Reshaping a minibinder for a bacterial UPF0102 protein

The starting design is a helical minibinder of 85 residues, modelled against the bacterial UPF0102 protein SAMN06265353_1200.

Target sequence: MKGKRFEDIACAYLESKGYKILRRNFYCKGGEIDIIAIEGDTVVFIEVKGSTKMTFGDPAERIDKRKIERLLRCMEEFLAENPYENVRVDALIVRGKEVEHIKGIEL

Starting binder: SNRKIRVLRALLRGQYKQAGFDASASEEEREKAEKILEKLIEVLDDPELRAQAESVLAAVEKGRDSADAMQRFLDDLAEYGKKKE

Predicted structure:
């Protein structure tokens, strides 16, 4: 499954950077968070994007307003059960074996 | 509504911890906080908290030292959320 391969690469990347993986594929109403990890005392909600094209452009710029609202709703569900006080949203773009890490995407 | 405020507070607090919001915060760090504050202003129905958020936003936009104001706003948001449960 290609989505699982991208997530496996993303998780390996994050672990190599000292993140600890909390959850994979957290499902909520109408959405999913691909990876939830911890960096220090900050919980990071991570969107993984795979690309088979080496085209000019930044896929992370293409997160639309509805996707952001769904992400926020999923974060609400997670934080209701796990009341962490510091959070961030990141994007990891996987192109082949390369990972581009965008820390703190604009909402 | 209170759940969304909790998420936005956690995002803002994470950004504040990372950037500090003294006069040395970068334009990129300020822009991230500005977007979160804008969303908070949209959802807050308490006039005093909204005015406080607008004041913090203005200071962040101008690159001014806003660390104390931000910390106080984050604390006030936490207290507001407890009242609303």
């Amino acid at each position: 499954m290609k989505g699982k391969r991208f997530e496996d690469i993303a998780c390996a990347y994050l672990e190599s950077k000292g993140y600890k993986i909390l959850r994979r594929n957290f499902y909520c109403k109408g959405g999913e968070i691909d990876i939830i990890a911890i960096e220090g005392d900050t919980v990071v909600f991570i969107e993984v994007k795979g690309s088979t094209k080496m085209t000019f452009g930044d896929p992370a710029e293409r997160i639309d307003k509805r996707k952001i609202e769904r992400l926020l709703r999923c974060m609400e569900e997670f934080l209701a059960e796990n009341p962490y006080e510091n959070v961030r949203v990141d994007a990891l773009i996987v192109r082949g074996k390369e990972v581009e890490h965008i820390k703190g995407i604009e909402l | 509504s209170n759940r969304k405020i909790r998420v936005l507070r956690a995002l803002l607090r994470g950004q504040y911890k990372q950037a500090g919001f003294d006069a040395s915060a970068s334009e990129e760090e300020r822009e991230k906080a500005e977007k979160i504050l804008e969303k908070l202003i949209e959802v807050l129905d308490d006039p005093e908290l909204r005015a406080q958020a607008e004041s913090v936003l203005a200071a962040v936009e101008k690159g001014r030292d806003s660390a104390d104001a931000m910390q106080r706003f984050l604390d006030d948001l936490a207290e507001y959320g407890k009242k609303k449960e």

The binder's first helix lies across the target's helical residues Met75 and Glu76 and the stretch from Glu85 to Arg88. Its second helix reaches the target's C-terminal end, from Lys103 to Leu107. All structures and outcomes here are computed predictions, with no laboratory measurement behind them.

Each candidate is compared with the reference, the strongest design up to that point. Replacements always refer to the binder.

Q: In the first helix, Leu11 rests against the target's Met75, Val87 and Arg88, while Ile36 in the second grazes the target's Leu107. What does L11A/I36L do?

A: The modelled interaction gets much weaker. The candidate has no reliable placement on the target. Lost hydrophobic bulk at position 11 is a plausible cause, though this pair cannot separate the two effects.

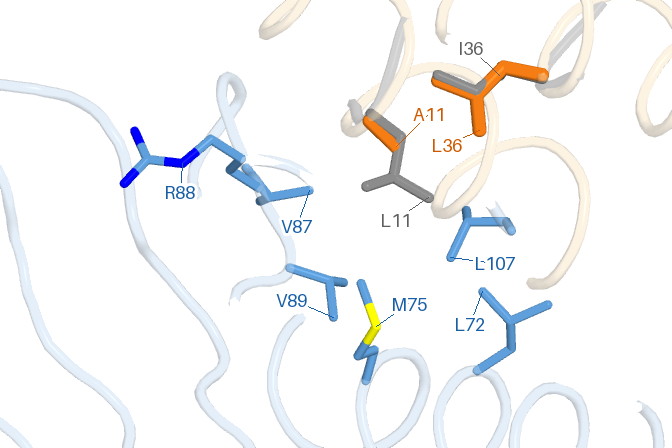
L11A/I36L overlaid on the reference pose near target Met75, Val87 and Leu107, with old side chains gray, new ones orange and target residues blue. These views use one predicted model apiece and draw its polar contacts as dashes; the description keeps to bonds found in a majority of the models.

Q: The binder's Arg3, early in the first helix, leans on the target's Glu76, and Ile36 skims the target's Leu107. How does R3D/I36T fare?

A: It makes the modelled interaction far weaker. Asp3 puts a negative charge beside the target's Glu76, and Thr36 makes no consistent contact. Repulsion and lost hydrophobic surface could both contribute.

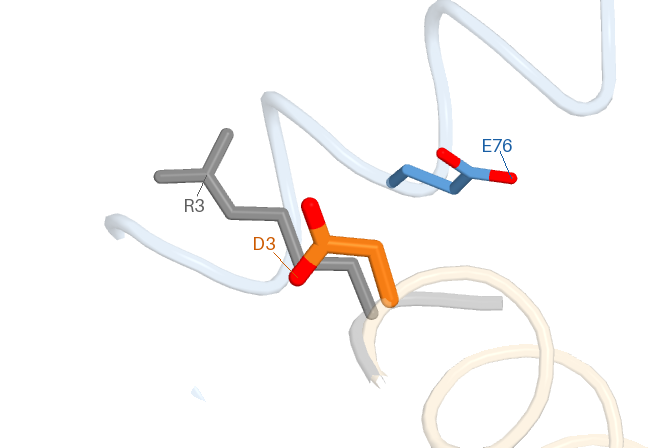
R3D beside target Glu76.

Q: What about L11A alone, shortening the side chain that meets the target's Met75, Val87 and Arg88?

A: Again the modelled interaction weakens sharply. No dependable pose emerges, so this replacement does the damage without I36L. A methyl group probably cannot fill the space leucine occupies.

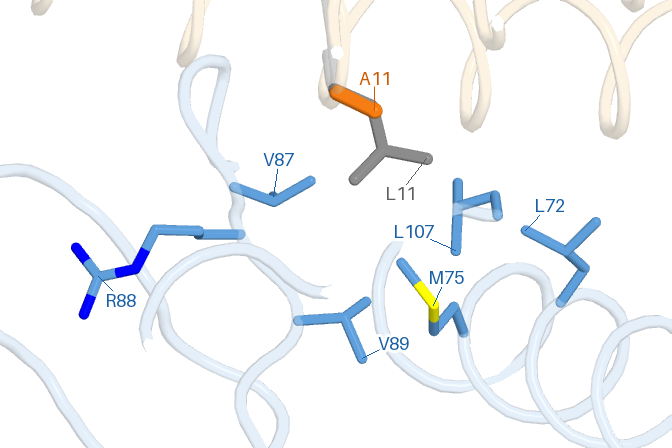
L11A overlaid on the reference pose, facing target Met75, Val87 and Arg88.

Q: R3S/L11V changes the binder's contact with target Glu76 and its contact with target Met75, Val87 and Arg88. What follows?

A: The modelled interaction stays about the same. Ser3 hydrogen-bonds to the target's Glu76, and Val11 touches the target's Val87 and Leu107. The second helix's contacts shift too: Lys35 gains a salt bridge to target Glu106, and Ile36 takes over from Lys39 against target Leu107. Valine may retain enough hydrophobic bulk, although Ser3 could be offsetting a loss.

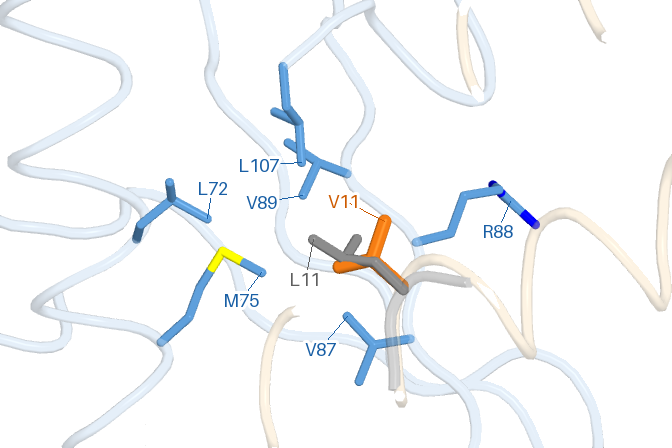
L11V among target Met75, Val87, Arg88 and Leu107.

Q: The binder's Lys17 forms a salt bridge with the target's Asp41, and its Lys32 hydrogen-bonds to the backbone of the target's Lys103 and Gly104. What happens with K17N/K32T?

A: A much weaker modelled interaction results. The binder's position becomes uncertain. Both new side chains are short and neutral, so they probably cannot reproduce those long-reaching polar contacts.

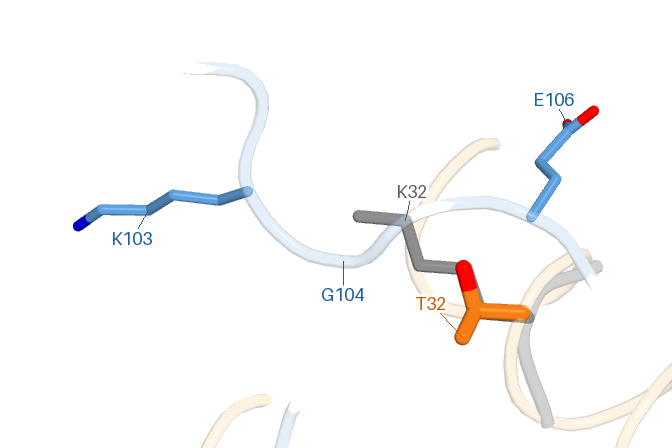
K32T near target Lys103, Gly104 and Glu106.

Q: How does R3W compare, putting tryptophan where arginine lies against the target's Glu76?

A: The modelled interaction falls off steeply. No convincing arrangement is found. A large, rigid ring may fit poorly beside this charged part of the target's helix.

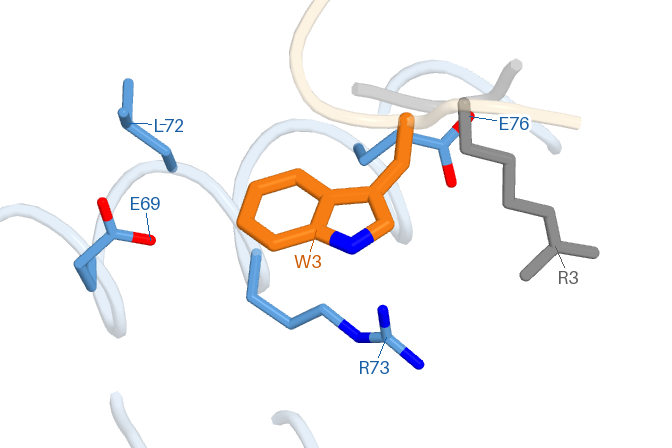
R3W with target Glu69, Leu72, Arg73 and Glu76.

Q: K32Q/I36L alters the second helix, where Lys32 bonds to the backbone of target Lys103 and Gly104 and Ile36 brushes target Leu107. What is the effect?

A: It leaves the modelled interaction far weaker. The pose is unresolved. Glutamine can donate hydrogen bonds but lacks lysine's charge and some of its reach, which may matter, although Leu36 could share the responsibility.

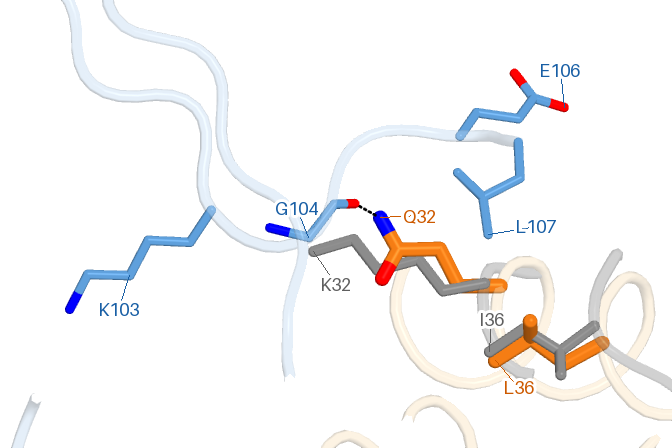
K32Q/I36L near target Lys103, Gly104, Glu106 and Leu107.

Q: Arg3 touches the target's Glu76, while Lys82, in the binder's fourth helix, has no regular target contact. What comes of R3G/K82R?

A: The modelled interaction gets stronger, and this candidate becomes the reference. Gly3 hardly reaches the target's Glu76, Arg82 makes no lasting contact, and the binder's Arg9 loses its salt bridge to target Glu85. These contacts do not explain the gain, and neither replacement can be credited alone.

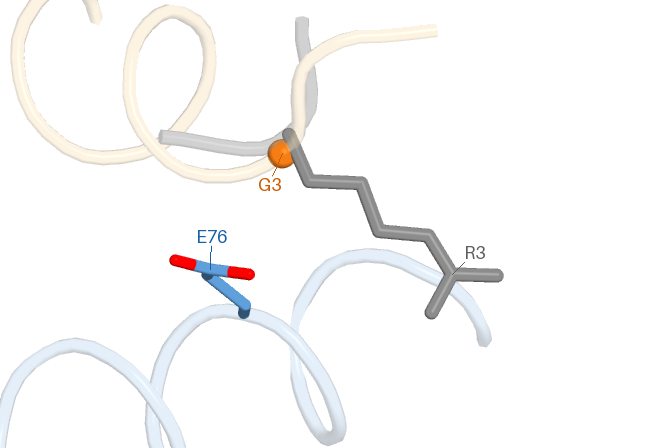
R3G next to target Glu76.

Q: The binder's Leu11 now touches the target's Leu107 as well as Met75, Val87 and Arg88. What does L11S do?

A: The modelled interaction becomes much weaker. The binder has no trustworthy placement. Serine is small and polar, probably a poor match for this largely hydrophobic patch.

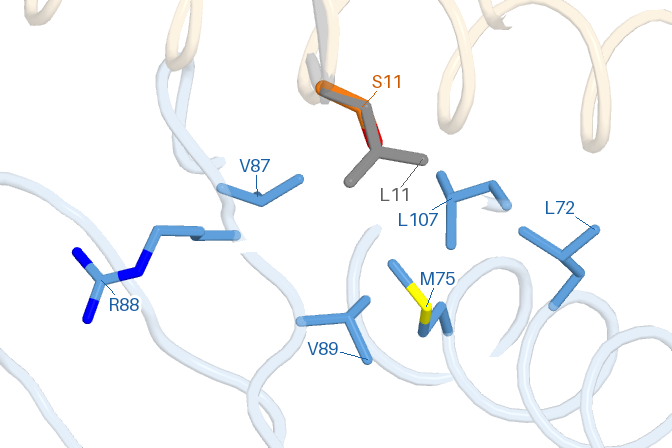
L11S facing target Met75, Val87, Arg88 and Leu107.

Q: The binder's Ala10 nestles against the target's Val87, their backbones joined by a hydrogen bond, and its Lys39 lies on the target's Leu107. How does A10V/K39D turn out?

A: Together they greatly weaken the modelled interaction. No clear pose remains. Branched valine might crowd the close backbone approach, while aspartate lacks the long hydrocarbon stem that lysine offers to the target.

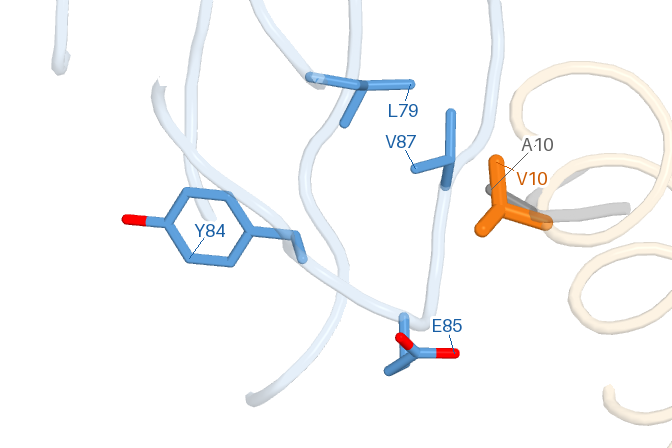
A10V with target Leu79, Tyr84, Glu85 and Val87.

Q: In the first helix, Lys4 pairs with the target's Glu69, while Arg13 forms a salt bridge with target Glu85 and a hydrogen bond with target Asn86. What about K4R/R13N?

A: This pair strengthens the modelled interaction and is carried into the reference. Arg4 forms salt bridges with both Glu69 and Glu76 of the target and lies against its Leu72, despite the like charge of its Arg73 nearby. Asn13 hydrogen-bonds to the backbone of target Glu85, which Ala10 now also touches. Arginine's broad charged group plausibly suits the two acids, but Asn13 may contribute as well.

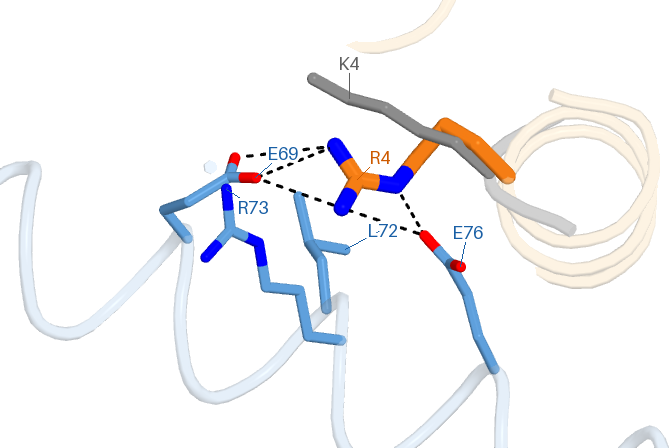
K4R among target Glu69, Leu72, Arg73 and Glu76.

Q: L11Y/N13E replaces the leucine against target Met75, Val87, Arg88 and Leu107, and the asparagine bonded to target Glu85. What happens?

A: The modelled interaction is far weaker. Tyr11 reaches the target's Val89 and hydrogen-bonds to the backbone of its Ile105, but leaves its Met75. Glu13 loses the backbone bond, and Ala10 loses contact with target Glu85. The ring may be too large, or the new acid unwelcome near the target's glutamate.

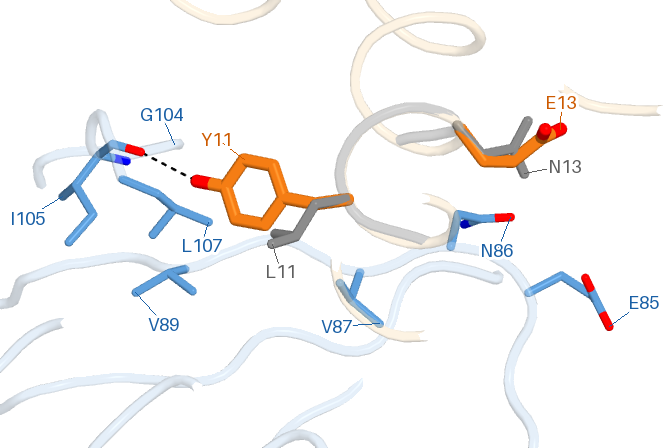
L11Y/N13E with target Glu85, Asn86, Val87, Val89, Ile105 and Leu107.

Q: The binder's Val7 sits against the target's Met75, Glu76 and Leu79, and its Lys32 bonds to the backbone of target Lys103 and Gly104. How does V7Y/K32Q fare?

A: Here the modelled interaction gets much weaker. The complex has no reliable geometry. Tyrosine may overfill valine's space against the target helix, but K32Q also appears in an earlier weakened candidate, so the cause is unsettled.

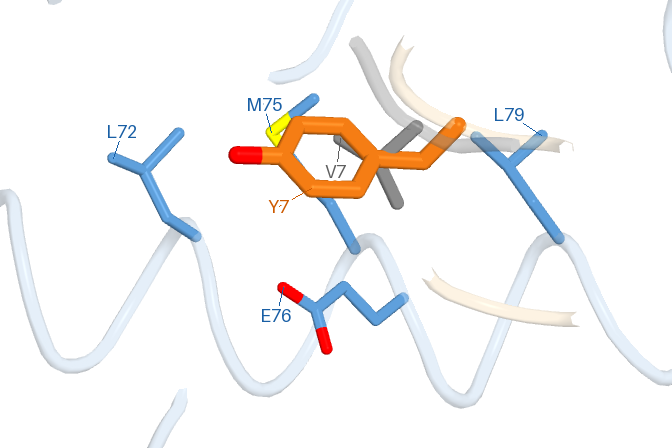
V7Y beside target Leu72, Met75, Glu76 and Leu79.

Q: Gly3 only skirts the target's Glu76, and Ala10 fits against the target's Glu85 and Val87. What does G3F/A10R bring?

A: It brings a far weaker modelled interaction. Phe3 touches the target's Leu72, Arg73 and Glu76, and Arg10 adds a salt bridge to target Glu85 and a hydrogen bond to the backbone of target Tyr84. However, Arg4 loses target Glu76 to the binder's Arg6, which leaves target Leu79. The added bulk seems to displace useful contacts.

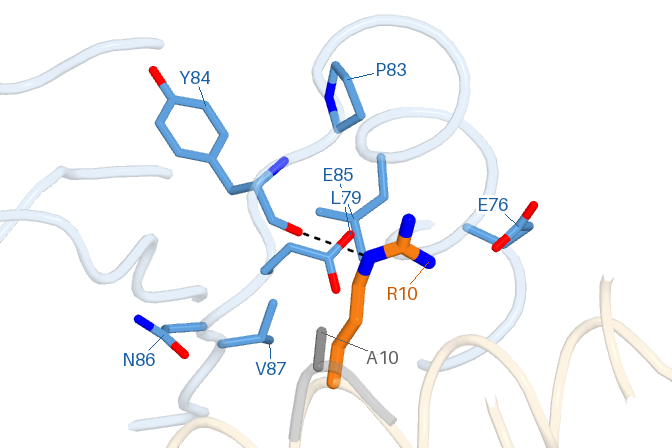
A10R near target Leu79, Tyr84, Glu85 and Val87.

Q: Arg6 lies along the target's Leu79, a helical turn from where Ala10 meets the target's Glu85 and Val87. What follows from R6L/A10L?

A: The modelled interaction weakens greatly. Leu10 keeps the backbone bond and reaches target Leu79, but Leu6 scarcely contacts that residue and Val7 loses it. Leu11 also parts from target Leu107. A larger residue at position 10 may disturb how the helix sits, though R6L could be involved too.

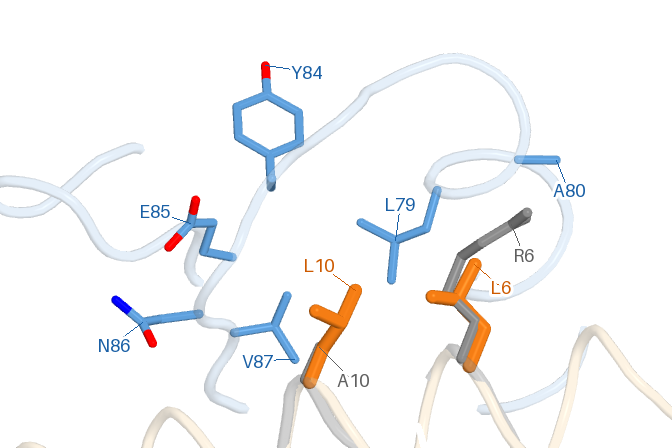
R6L/A10L with target Leu79, Tyr84, Glu85 and Val87.

Q: Gly81, in the binder's fourth helix, has no consistent contact with the target. What does G81L do?

A: The modelled interaction gets stronger, and the replacement is kept. Leu81 makes no regular target contact either, so any explanation is indirect. Leucine favors helices more than glycine does and may steady the binder's fold.

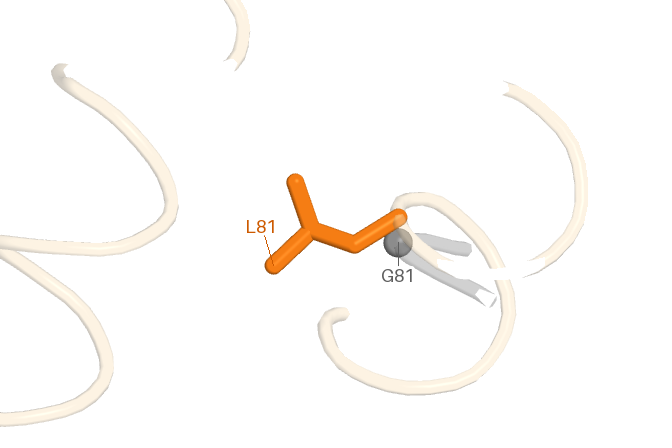
G81L, with no target residue close enough to be drawn.

The best design overall carries R3G/K4R/R13N/G81L/K82R. Its predicted interface is confidently placed, and its modelled interaction is far stronger than that of the starting design.

Final binder: SNGRIRVLRALLNGQYKQAGFDASASEEEREKAEKILEKLIEVLDDPELRAQAESVLAAVEKGRDSADAMQRFLDDLAEYLRKKE

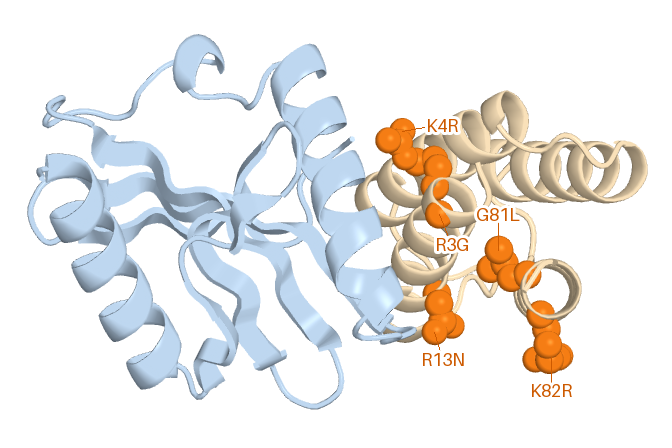
The whole final complex, with the target pale blue, the binder pale orange and side chains that differ from the start as orange spheres.

For this target, the predictions favor a first helix that sits close against Met75, Leu79 and Val87. The clearest need is a medium-sized hydrophobic side chain at binder position 11: leucine serves, valine is tolerated alongside R3S, and alanine and serine are strongly disfavored. Small Ala10, with its backbone bond to target Val87, and compact Val7 look worth keeping, although their replacements come only in pairs.

Around this core, the predictions favor Arg4 between the target's Glu69 and Glu76, together with Asn13 at the backbone of target Glu85. They also support keeping Lys32 at the backbone of target Lys103 and Gly104, and a helix-friendly leucine at binder position 81, away from the interface. Candidates with an aromatic or acidic residue at position 3, or extra bulk at 7, 10 or 11, all have much weaker modelled interactions, even when they add new contacts.